A nanobody against the twitching motility protein PilT

The starting design was a 115-residue nanobody, modelled with its framework and its CDR2 and CDR3 loops lying against PilT from Bacillota. All structures and binding outcomes described here came from computation, and none was measured.

Target sequence, possibly a single domain: MIQYILGAKGAGKTKWLIDHANEDLHGGNGNIAFVEVDDDHIFSLDYNVRLINATEYGLENLDQFYGFLCGMLAMDYDLEKIYVDGIYKVLDLSVEDLETLRERLEALDIENREIYINVDYVESEIPDALKEYAQEVSLEA

Starting nanobody: QVQLQESGGGLVQAGGSLRLSCAVSGILARDYDVYWYRQAPGKQRELVAIIKRNGKLIYADSAKGRFTISRDNTKNTVYLQMDNLKPEDTAVYYCNANRGLAMYWGQGTQVTVSS

Predicted structure:
Amino acid sequence: MIQYILGAKGAGKTKWLIDHANEDLHGGNGNIAFVEVDDDHIFSLDYNVRLINATEYGLENLDQFYGFLCGMLAMDYDLEKIYVDGIYKVLDLSVEDLETLRERLEALDIENREIYINVDYVESEIPDALKEYAQEVSLEA
Amino acid sequence: QVQLQESGGGLVQAGGSLRLSCAVSGILARDYDVYWYRQAPGKQRELVAIIKRNGKLIYADSAKGRFTISRDNTKNTVYLQMDNLKPEDTAVYYCNANRGLAMYWGQGTQVTVSS
């Protein structure tokens, strides 16, 4: 299952990912990976979350990012959830790229695995076909 | 087989010092980010210090100015020098080596700081 996490800048996309990664460890037995593009989250994430900085791997385009995700899934059979924070800061991912990525990931046999990717779009900026694979977050008082 | 073995814990009076060791076998400590965590009774395990592969040192606020993490590549060992110890530093201390999806834990060493 793949889900794009949408929202305006400052809407809480990163917080949503961190909170859910930490919650999954407390409520489940799964292996959780958190992919970041900076070194900002080490004190916010549970010690059992595998924290990976994507900038170390030379990702320059959609195909390389897809291959990176495939590599993670192939190398760790027990990996249940992948959270990806901020990939849009290092890759220029269009809406068409998001549609392509979703299709490729669904073509893999990953039915017991979940991938969450925050992106710098709001719900009004994506086509209806992607809305089934997306959720928008906002910080409400 | 990868093995991390902590040592150097014990009982010490407040204001004292201890040096913890994390002896690493099966991998090279220099190739991993190596972490020290601690867990006090009834509390969540918390990060204390990191020595990254590139040599960068990162400390939790509770450790800054009192603790020093270092690595000796000839002994394949990571150290945590703990100075000016306080009763709230009482915990089991764990080392952890982390790179990509690889993650290895030691079994922990008890540190007890008496007032």
């Amino acid at each position: 299952m793949i889900q794009y996490i949408l929202g305006a800048k400052g809407a809480g996309k990163t917080k949503w990912l961190i909170d859910h990664a930490n919650e999954d460890l407390h409520g489940g037995n799964g292996n959780i990976a958190f992919v970041e593009v900076d070194d900002d989250h080490i004190f916010s994430l549970d010690y059992n979350v595998r924290l990976i900085n994507a900038t170390e791997y030379g990702l320059e385009n959609l195909d390389q990012f897809y291959g990176f995700l495939c590599g993670m899934l192939a190398m760790d059979y027990d990996l249940e959830k992948i959270y990806v924070d901020g990939i849009y800061k290092v890759l220029d991912l269009s809406v068409e790229d998001l549609e392509t990525l979703r299709e490729r990931l669904e073509a893999l046999d990953i039915e017991n695995r979940e991938i969450y990717i925050n992106v710098d779009y709001v719900e009004s900026e994506i086509p209806d076909a992607l809305k089934e694979y997306a959720q928008e977050v906002s910080l409400e008082a | 087989q990868v093995q991390l073995q902590e040592s150097g814990g014990g009982l010490v009076q407040a204001g004292g010092s201890l040096r913890l060791s994390c002896a690493v076998s099966g991998i090279l400590a220099r190739d991993y980010d190596v972490y020290w965590y601690r867990q006090a009774p009834g509390k969540q395990r918390e990060l204390v210090a990191i020595i990254k592969r590139n040599g960068k040192l990162i400390y939790a606020d509770s450790a800054k100015g009192r603790f020093t993490i270092s690595r000796d590549n000839t002994k394949n060992t990571v150290y945590l020098q703990m100075d000016n110890l306080k009763p709230e530093d009482t915990a089991v201390y764990y080392c952890n080596a982390n790179r990509g999806l690889a993650m290895y834990w030691g079994q922990g060493t008890q540190v007890t700081v008496s007032s």

Residues are numbered sequentially along each chain, not by an antibody scheme. The binder's framework residues Y37, R45 and W105 gathered around target Y47, while its L47, I50, I58 and A60 covered target I42 and F43. In CDR2, K52 and R53 formed salt bridges with target D39 and E56. In CDR3, L101 rested on target I52 and M72, and M103 on target R50. Each design was built from and compared with the reference, meaning the best design so far.

The first design carried D33→N + R53→V. D33, in CDR1, had no steady contact, and R53 paired with target E56. Predicted affinity was higher, and this became the reference. Neither new residue held a steady contact, but the binder's R99 took over the pairing with E56. That may have made R53 dispensable, though the gain cannot be assigned to either replacement.

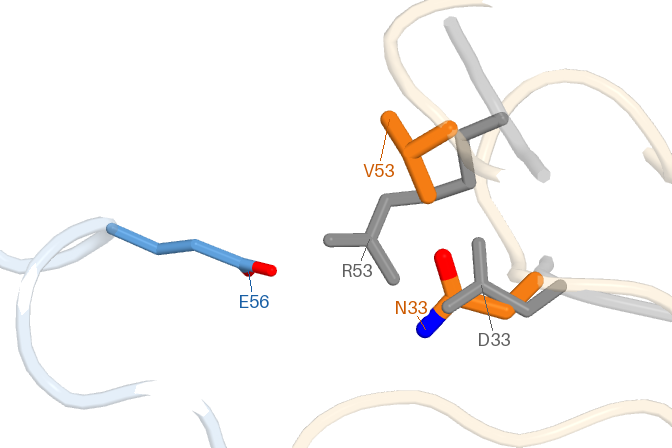
D33→N + R53→V near target E56, with old side chains in gray, new ones in orange and target residues in blue. Dashes in these pictures mark polar contacts in a single prediction; some don't hold up in repeat predictions, and the text doesn't count them.

Next came Y35→W in CDR1, where the tyrosine only grazed target I42. Predicted affinity was essentially unchanged, and the reference stayed. The larger ring lay against target I42 and L51, so added contact alone was apparently not enough.

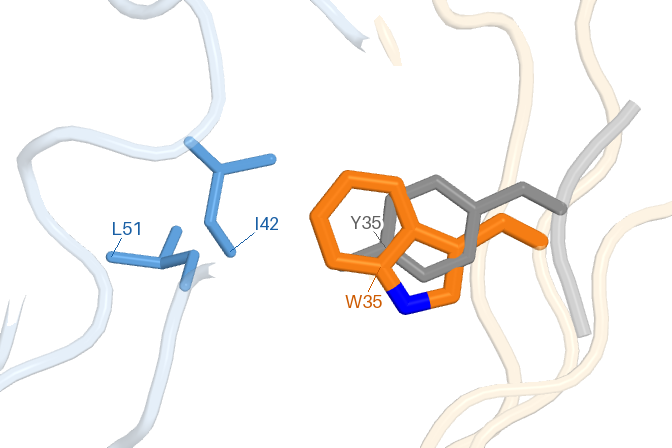
Y35→W with target I42 and L51.

I58→L + M103→P altered the residues resting on target F43 and R50, respectively. Predicted affinity fell. The complex could not be modelled with confidence, leaving no contacts to interpret. Proline may have constrained the CDR3 backbone, but its effect was not separated from the leucine's.

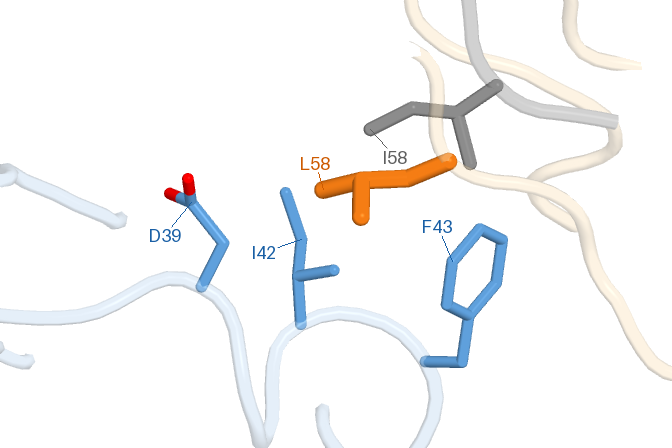
I58→L with target D39, I42 and F43.

In CDR2, K56→S + I58→T replaced a lysine paired with target D39 and the isoleucine on F43. The result was lower predicted affinity. S56 found no steady partner, while T58 still met F43. The lost charge pair, a more polar neighbor for the aromatic ring, or both could have been responsible.

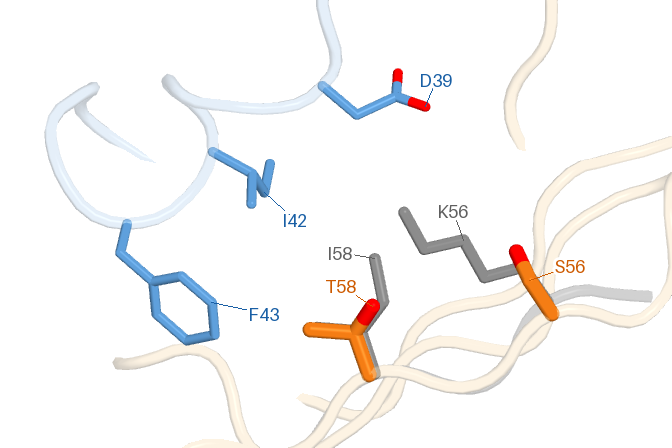
K56→S + I58→T with target D39, I42 and F43.

K52→R + L101→Y involved the lysine bridging to target D39 and the leucine lying on target R50, I52 and M72. Predicted affinity was lower here too. No reliable binding geometry emerged, so it remained unclear whether either larger side chain was to blame.

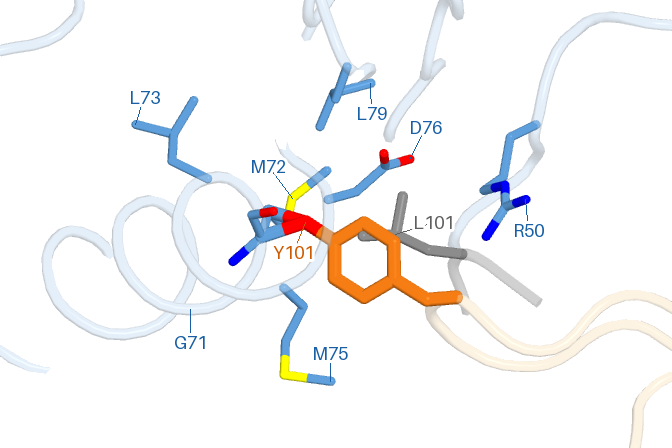
L101→Y with target R50, G71, M72, L73, M75, D76 and L79.

G100→Y changed a CDR3 glycine that lightly brushed target I52 and Y57. Predicted affinity was much higher, and the design became the reference. The tyrosine nestled against target I52, Y57, F68, G71, M72 and M75. Its backbone hydrogen-bonded to Y57, and it also bonded to the backbone of F68 and M72. Meanwhile the binder's L101 reached target M75 and L79, and K52 added a salt bridge to E56. The ring probably filled a hydrophobic hollow that glycine had left empty, with its hydroxyl suited to the exposed backbone there.

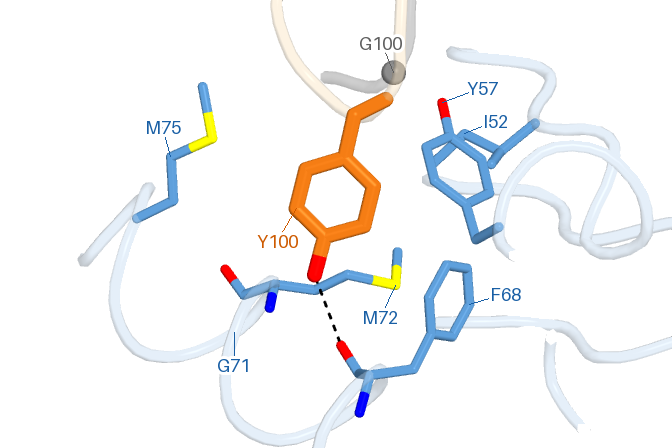
G100→Y with target I52, Y57, F68, G71, M72 and M75.

I58→M + Y100→G exchanged the isoleucine, now against target D39 and F43, and the tyrosine in that hollow. Predicted affinity dropped. M58 extended to target I42 as well, but G100 hardly reached the target, and L101 lost M75 and L79. Removing the ring was the likely cause, although the methionine's share was unknown.

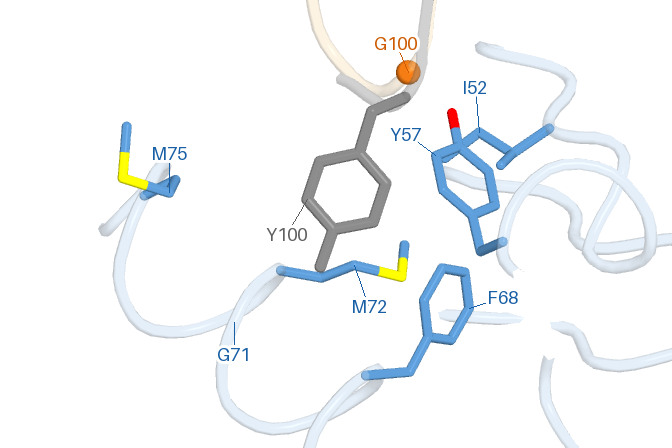
Y100→G with target I52, Y57, F68, G71, M72 and M75.

The following design combined Y35→W + N98→R. Y35 now lay against target I42, and N98, in CDR3, skimmed target L51. Predicted affinity rose, and both replacements passed into the reference. W35 kept the I42 contact, and R98 hydrogen-bonded to the backbone of target Y47 and V49, while Y100 lost touch with I52. Arginine is well suited to reaching backbone carbonyls. Since the tryptophan had earlier made no difference alone, R98 was the likelier contributor, though it was never tried by itself.

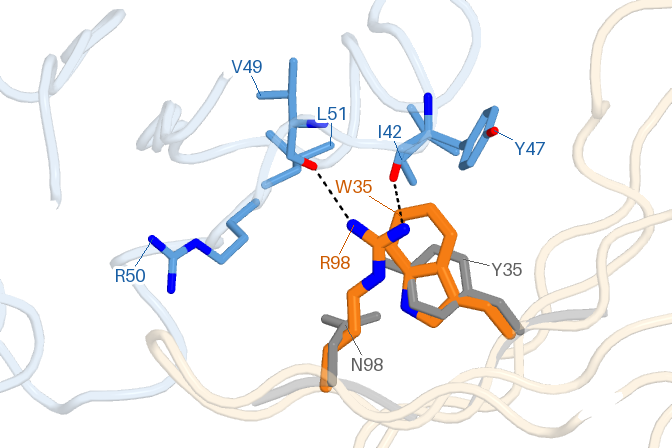
Y35→W + N98→R with target I42, Y47, V49, R50 and L51.

L101→P acted on a leucine that made a backbone hydrogen bond to target R50 and lay against R50, I52, M72, M75 and L79. Predicted affinity was far lower. Proline touched only target D76. Y100 shifted from target Y57 toward R50, I52 and D76, and the binder's N33 lost a hydrogen bond to E56. Proline has no backbone NH and bends the chain, so it probably disturbed the seating of the whole loop.

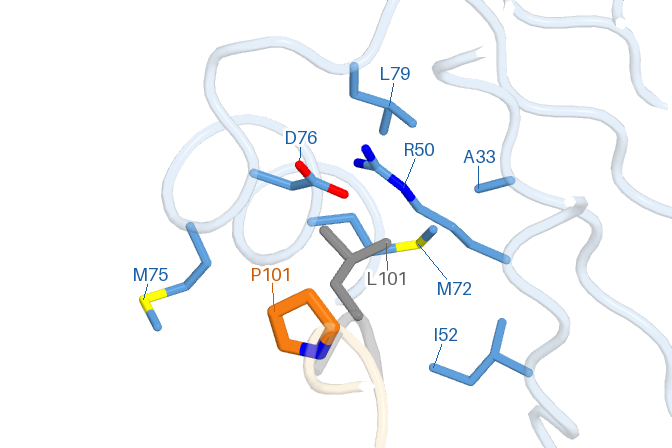
L101→P with target A33, R50, I52, M72, M75, D76 and L79.

Y100→G was then made alone, removing the ring held among target Y57, F68, G71, M72 and M75. Predicted affinity fell sharply. Only the backbone bond to Y57 survived at that position. L101 also lost its packing against R50 and M75, and N33 its bond to E56. This isolated the value of the tyrosine, which seemed to support its neighbor as well as fill the hollow.

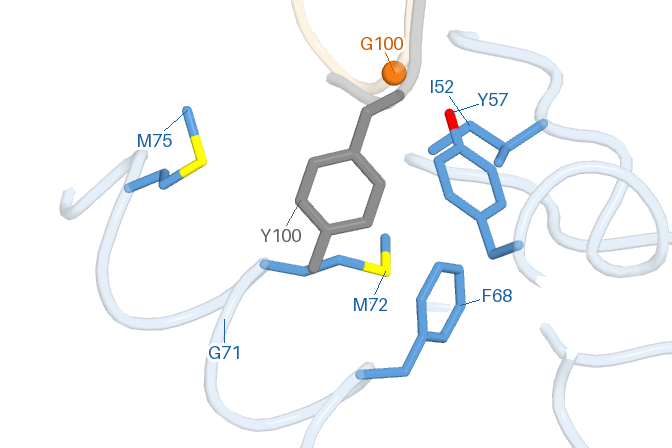
Y100→G with target I52, Y57, F68, G71, M72 and M75.

K56→Y + L101→Y put aromatic rings in place of the lysine paired with target D39 and the leucine spanning target R50 to L79. Predicted affinity came out lower. Y56 had no steady contact. Y101 kept most of the leucine's partners and hydrogen-bonded to target D76, but left I52, and R98 lost its bonds to the target backbone. The bulkier ring may have displaced CDR3, though the missing salt bridge could also have mattered.

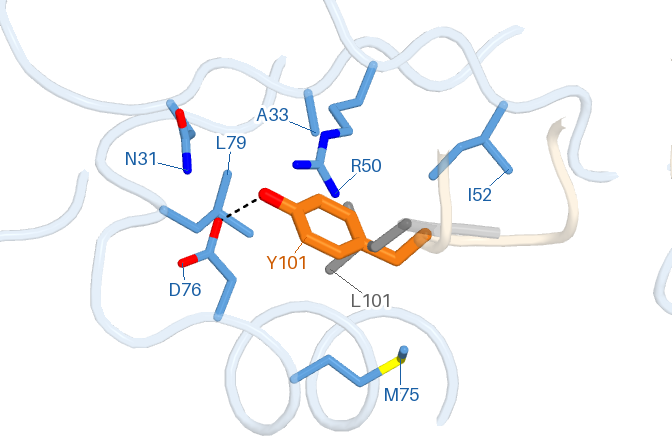
L101→Y with target N31, A33, R50, I52, M75, D76 and L79.

With I58→L + A102→V, the residues concerned were the isoleucine on target D39 and F43 and a CDR3 alanine just touching target M75. Predicted affinity declined. L58 kept D39 but lost F43, and V102 remained at the margin of M75. Poorer cover of F43 was one possible reason, but neither replacement was isolated.

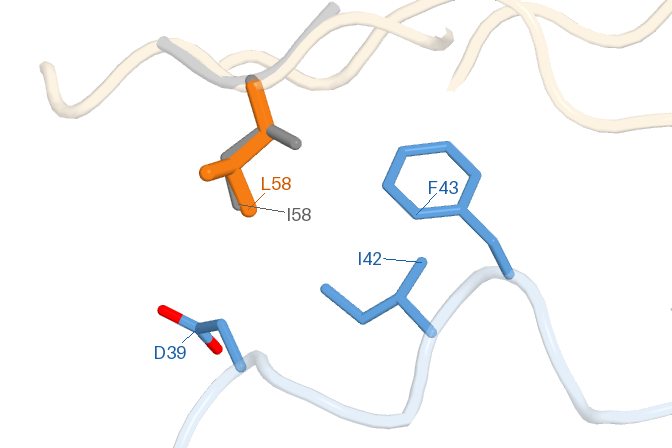
I58→L with target D39, I42 and F43.

W35→H replaced the tryptophan resting on target I42. Predicted affinity held about level, and the reference was kept. Histidine scarcely reached I42, while K52 settled against target D39 and Y100 regained I52. With tyrosine, tryptophan and histidine performing alike, ring size at this position seemed to matter little.

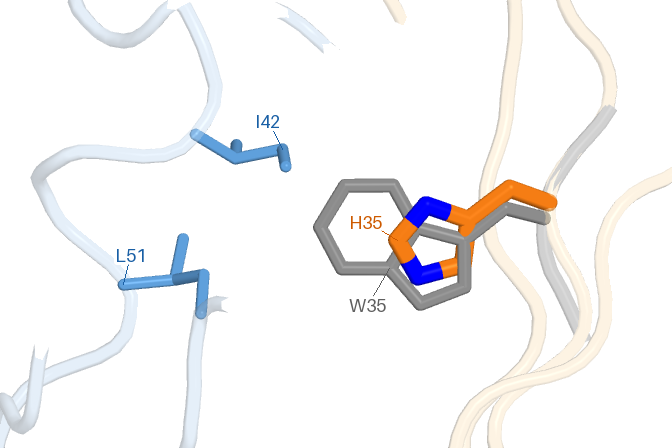
W35→H with target I42 and L51.

I58→Y again changed the residue against target D39 and F43. There was no clear change in predicted affinity, so isoleucine stayed. Tyrosine hydrogen-bonded to D39 and lay against D39 and I42, but left F43. The binder's K56 lost its salt bridge, and A60 lost F43. Gains and losses may have cancelled, which also suggested that the K56 bridge was replaceable.

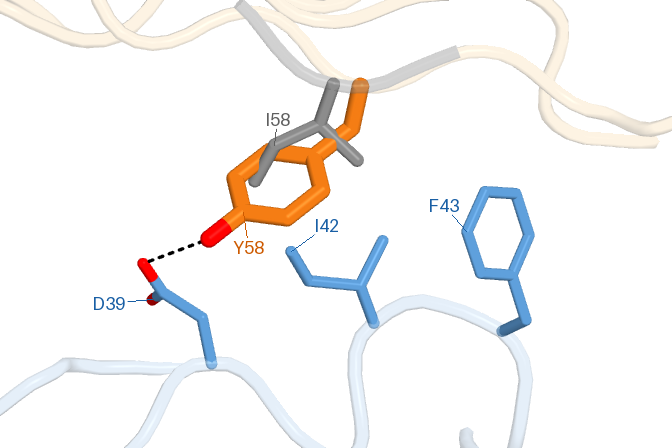
I58→Y with target D39, I42 and F43.

K52→N concerned the CDR2 lysine that bridged target D39 and E56. Predicted affinity was lower. Asparagine made only glancing contact with D39. R99 picked up E56 and Y100 touched I52, but R98 lost its bond to target Y47 and L101 lost I52. A short, neutral side chain apparently could not stand in for a long, positive one between these acids.

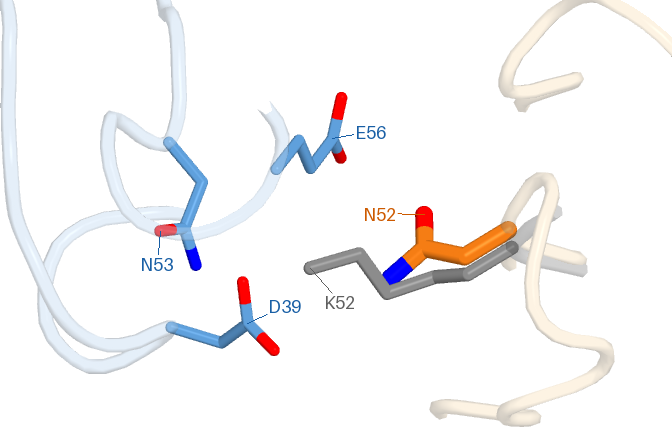
K52→N with target D39, N53 and E56.

I50→Y changed the CDR2 isoleucine sitting on target I42. Predicted affinity went down. Tyrosine still met I42, K52 settled against D39 and Y100 touched I52, so the contacts did not explain the decline.

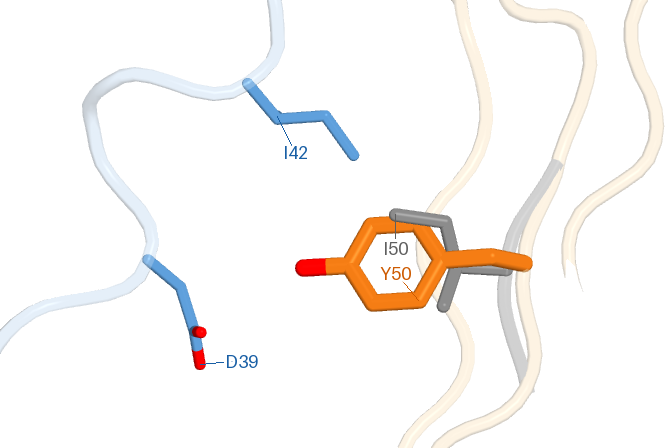
I50→Y with target D39 and I42.

I50→K + Y59→L changed that same isoleucine on target I42 and a CDR2 tyrosine at the edge of target F43. Predicted affinity was much lower. K50 kept I42 and formed a salt bridge with D39, W35 reached target L51, and L59 remained peripheral. However, K52 lost its bridge to E56 and K56 its bridge to D39. The added lysine may have competed with its neighbors while bringing charge onto a hydrophobic patch, though Y59→L could have contributed.

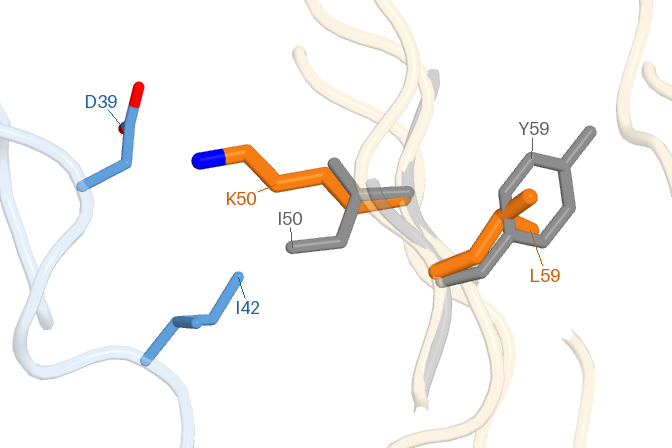
I50→K + Y59→L with target D39 and I42.

L101→I swapped in an isomer for the leucine that bonded to target R50 through its backbone and lay against R50, I52, M72, M75 and L79. Predicted affinity was about the same, and leucine was retained. Isoleucine kept the backbone bond but packed only against M75. Set beside the proline result, this suggested that backbone geometry mattered more here than the full spread of side-chain contacts.

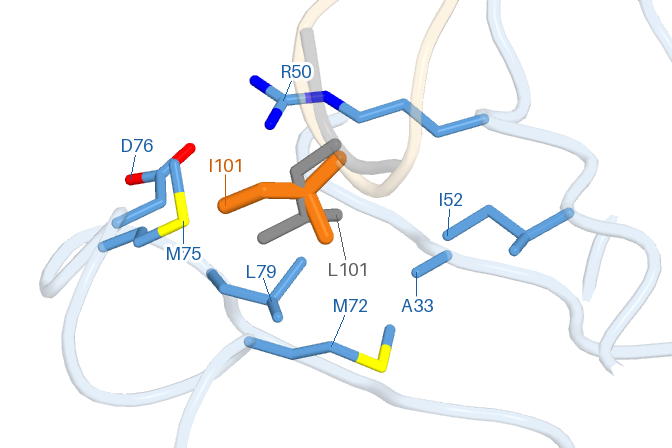
L101→I with target A33, R50, I52, M72, M75, D76 and L79.

The best design overall therefore carried D33→N + Y35→W + R53→V + N98→R + G100→Y. Its predicted affinity was far higher than that of the start, and its interface was modelled with confidence.

Final nanobody: QVQLQESGGGLVQAGGSLRLSCAVSGILARDYNVWWYRQAPGKQRELVAIIKVNGKLIYADSAKGRFTISRDNTKNTVYLQMDNLKPEDTAVYYCNARRYLAMYWGQGTQVTVSS

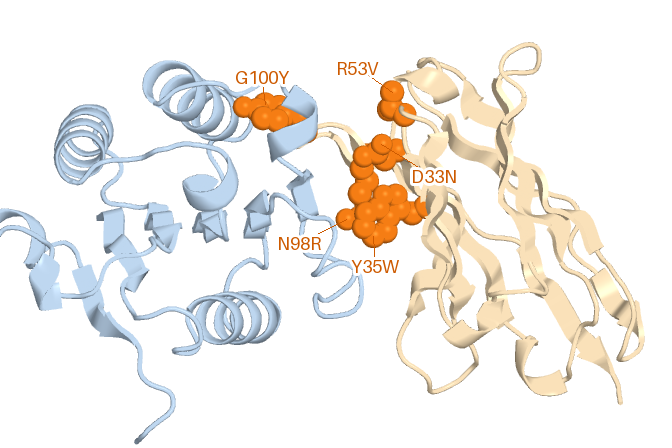
The whole final complex, with the target in pale blue, the binder in pale orange and side chains that differ from the start as orange spheres.

Above all, the predictions favored a tyrosine at binder position 100, filling the hollow formed by target Y57, F68, G71, M72 and M75. Beside it, they favored leucine or isoleucine at 101, with its backbone bonded to target R50. They also favored lysine at 52 between target D39 and E56, isoleucine at 50 on target I42 and, less certainly, arginine at 98 reaching the backbone of target Y47 and V49. Position 35 accepted several rings, and 58 accepted isoleucine or tyrosine. The framework contacts with target I42, F43 and Y47 were present in both the starting and final designs but were never tested by replacement. The clearest things to avoid were glycine at 100, proline at 101, asparagine at 52 and tyrosine at 50, while paired replacements also cast doubt on lysine at 50 and tyrosine at 101.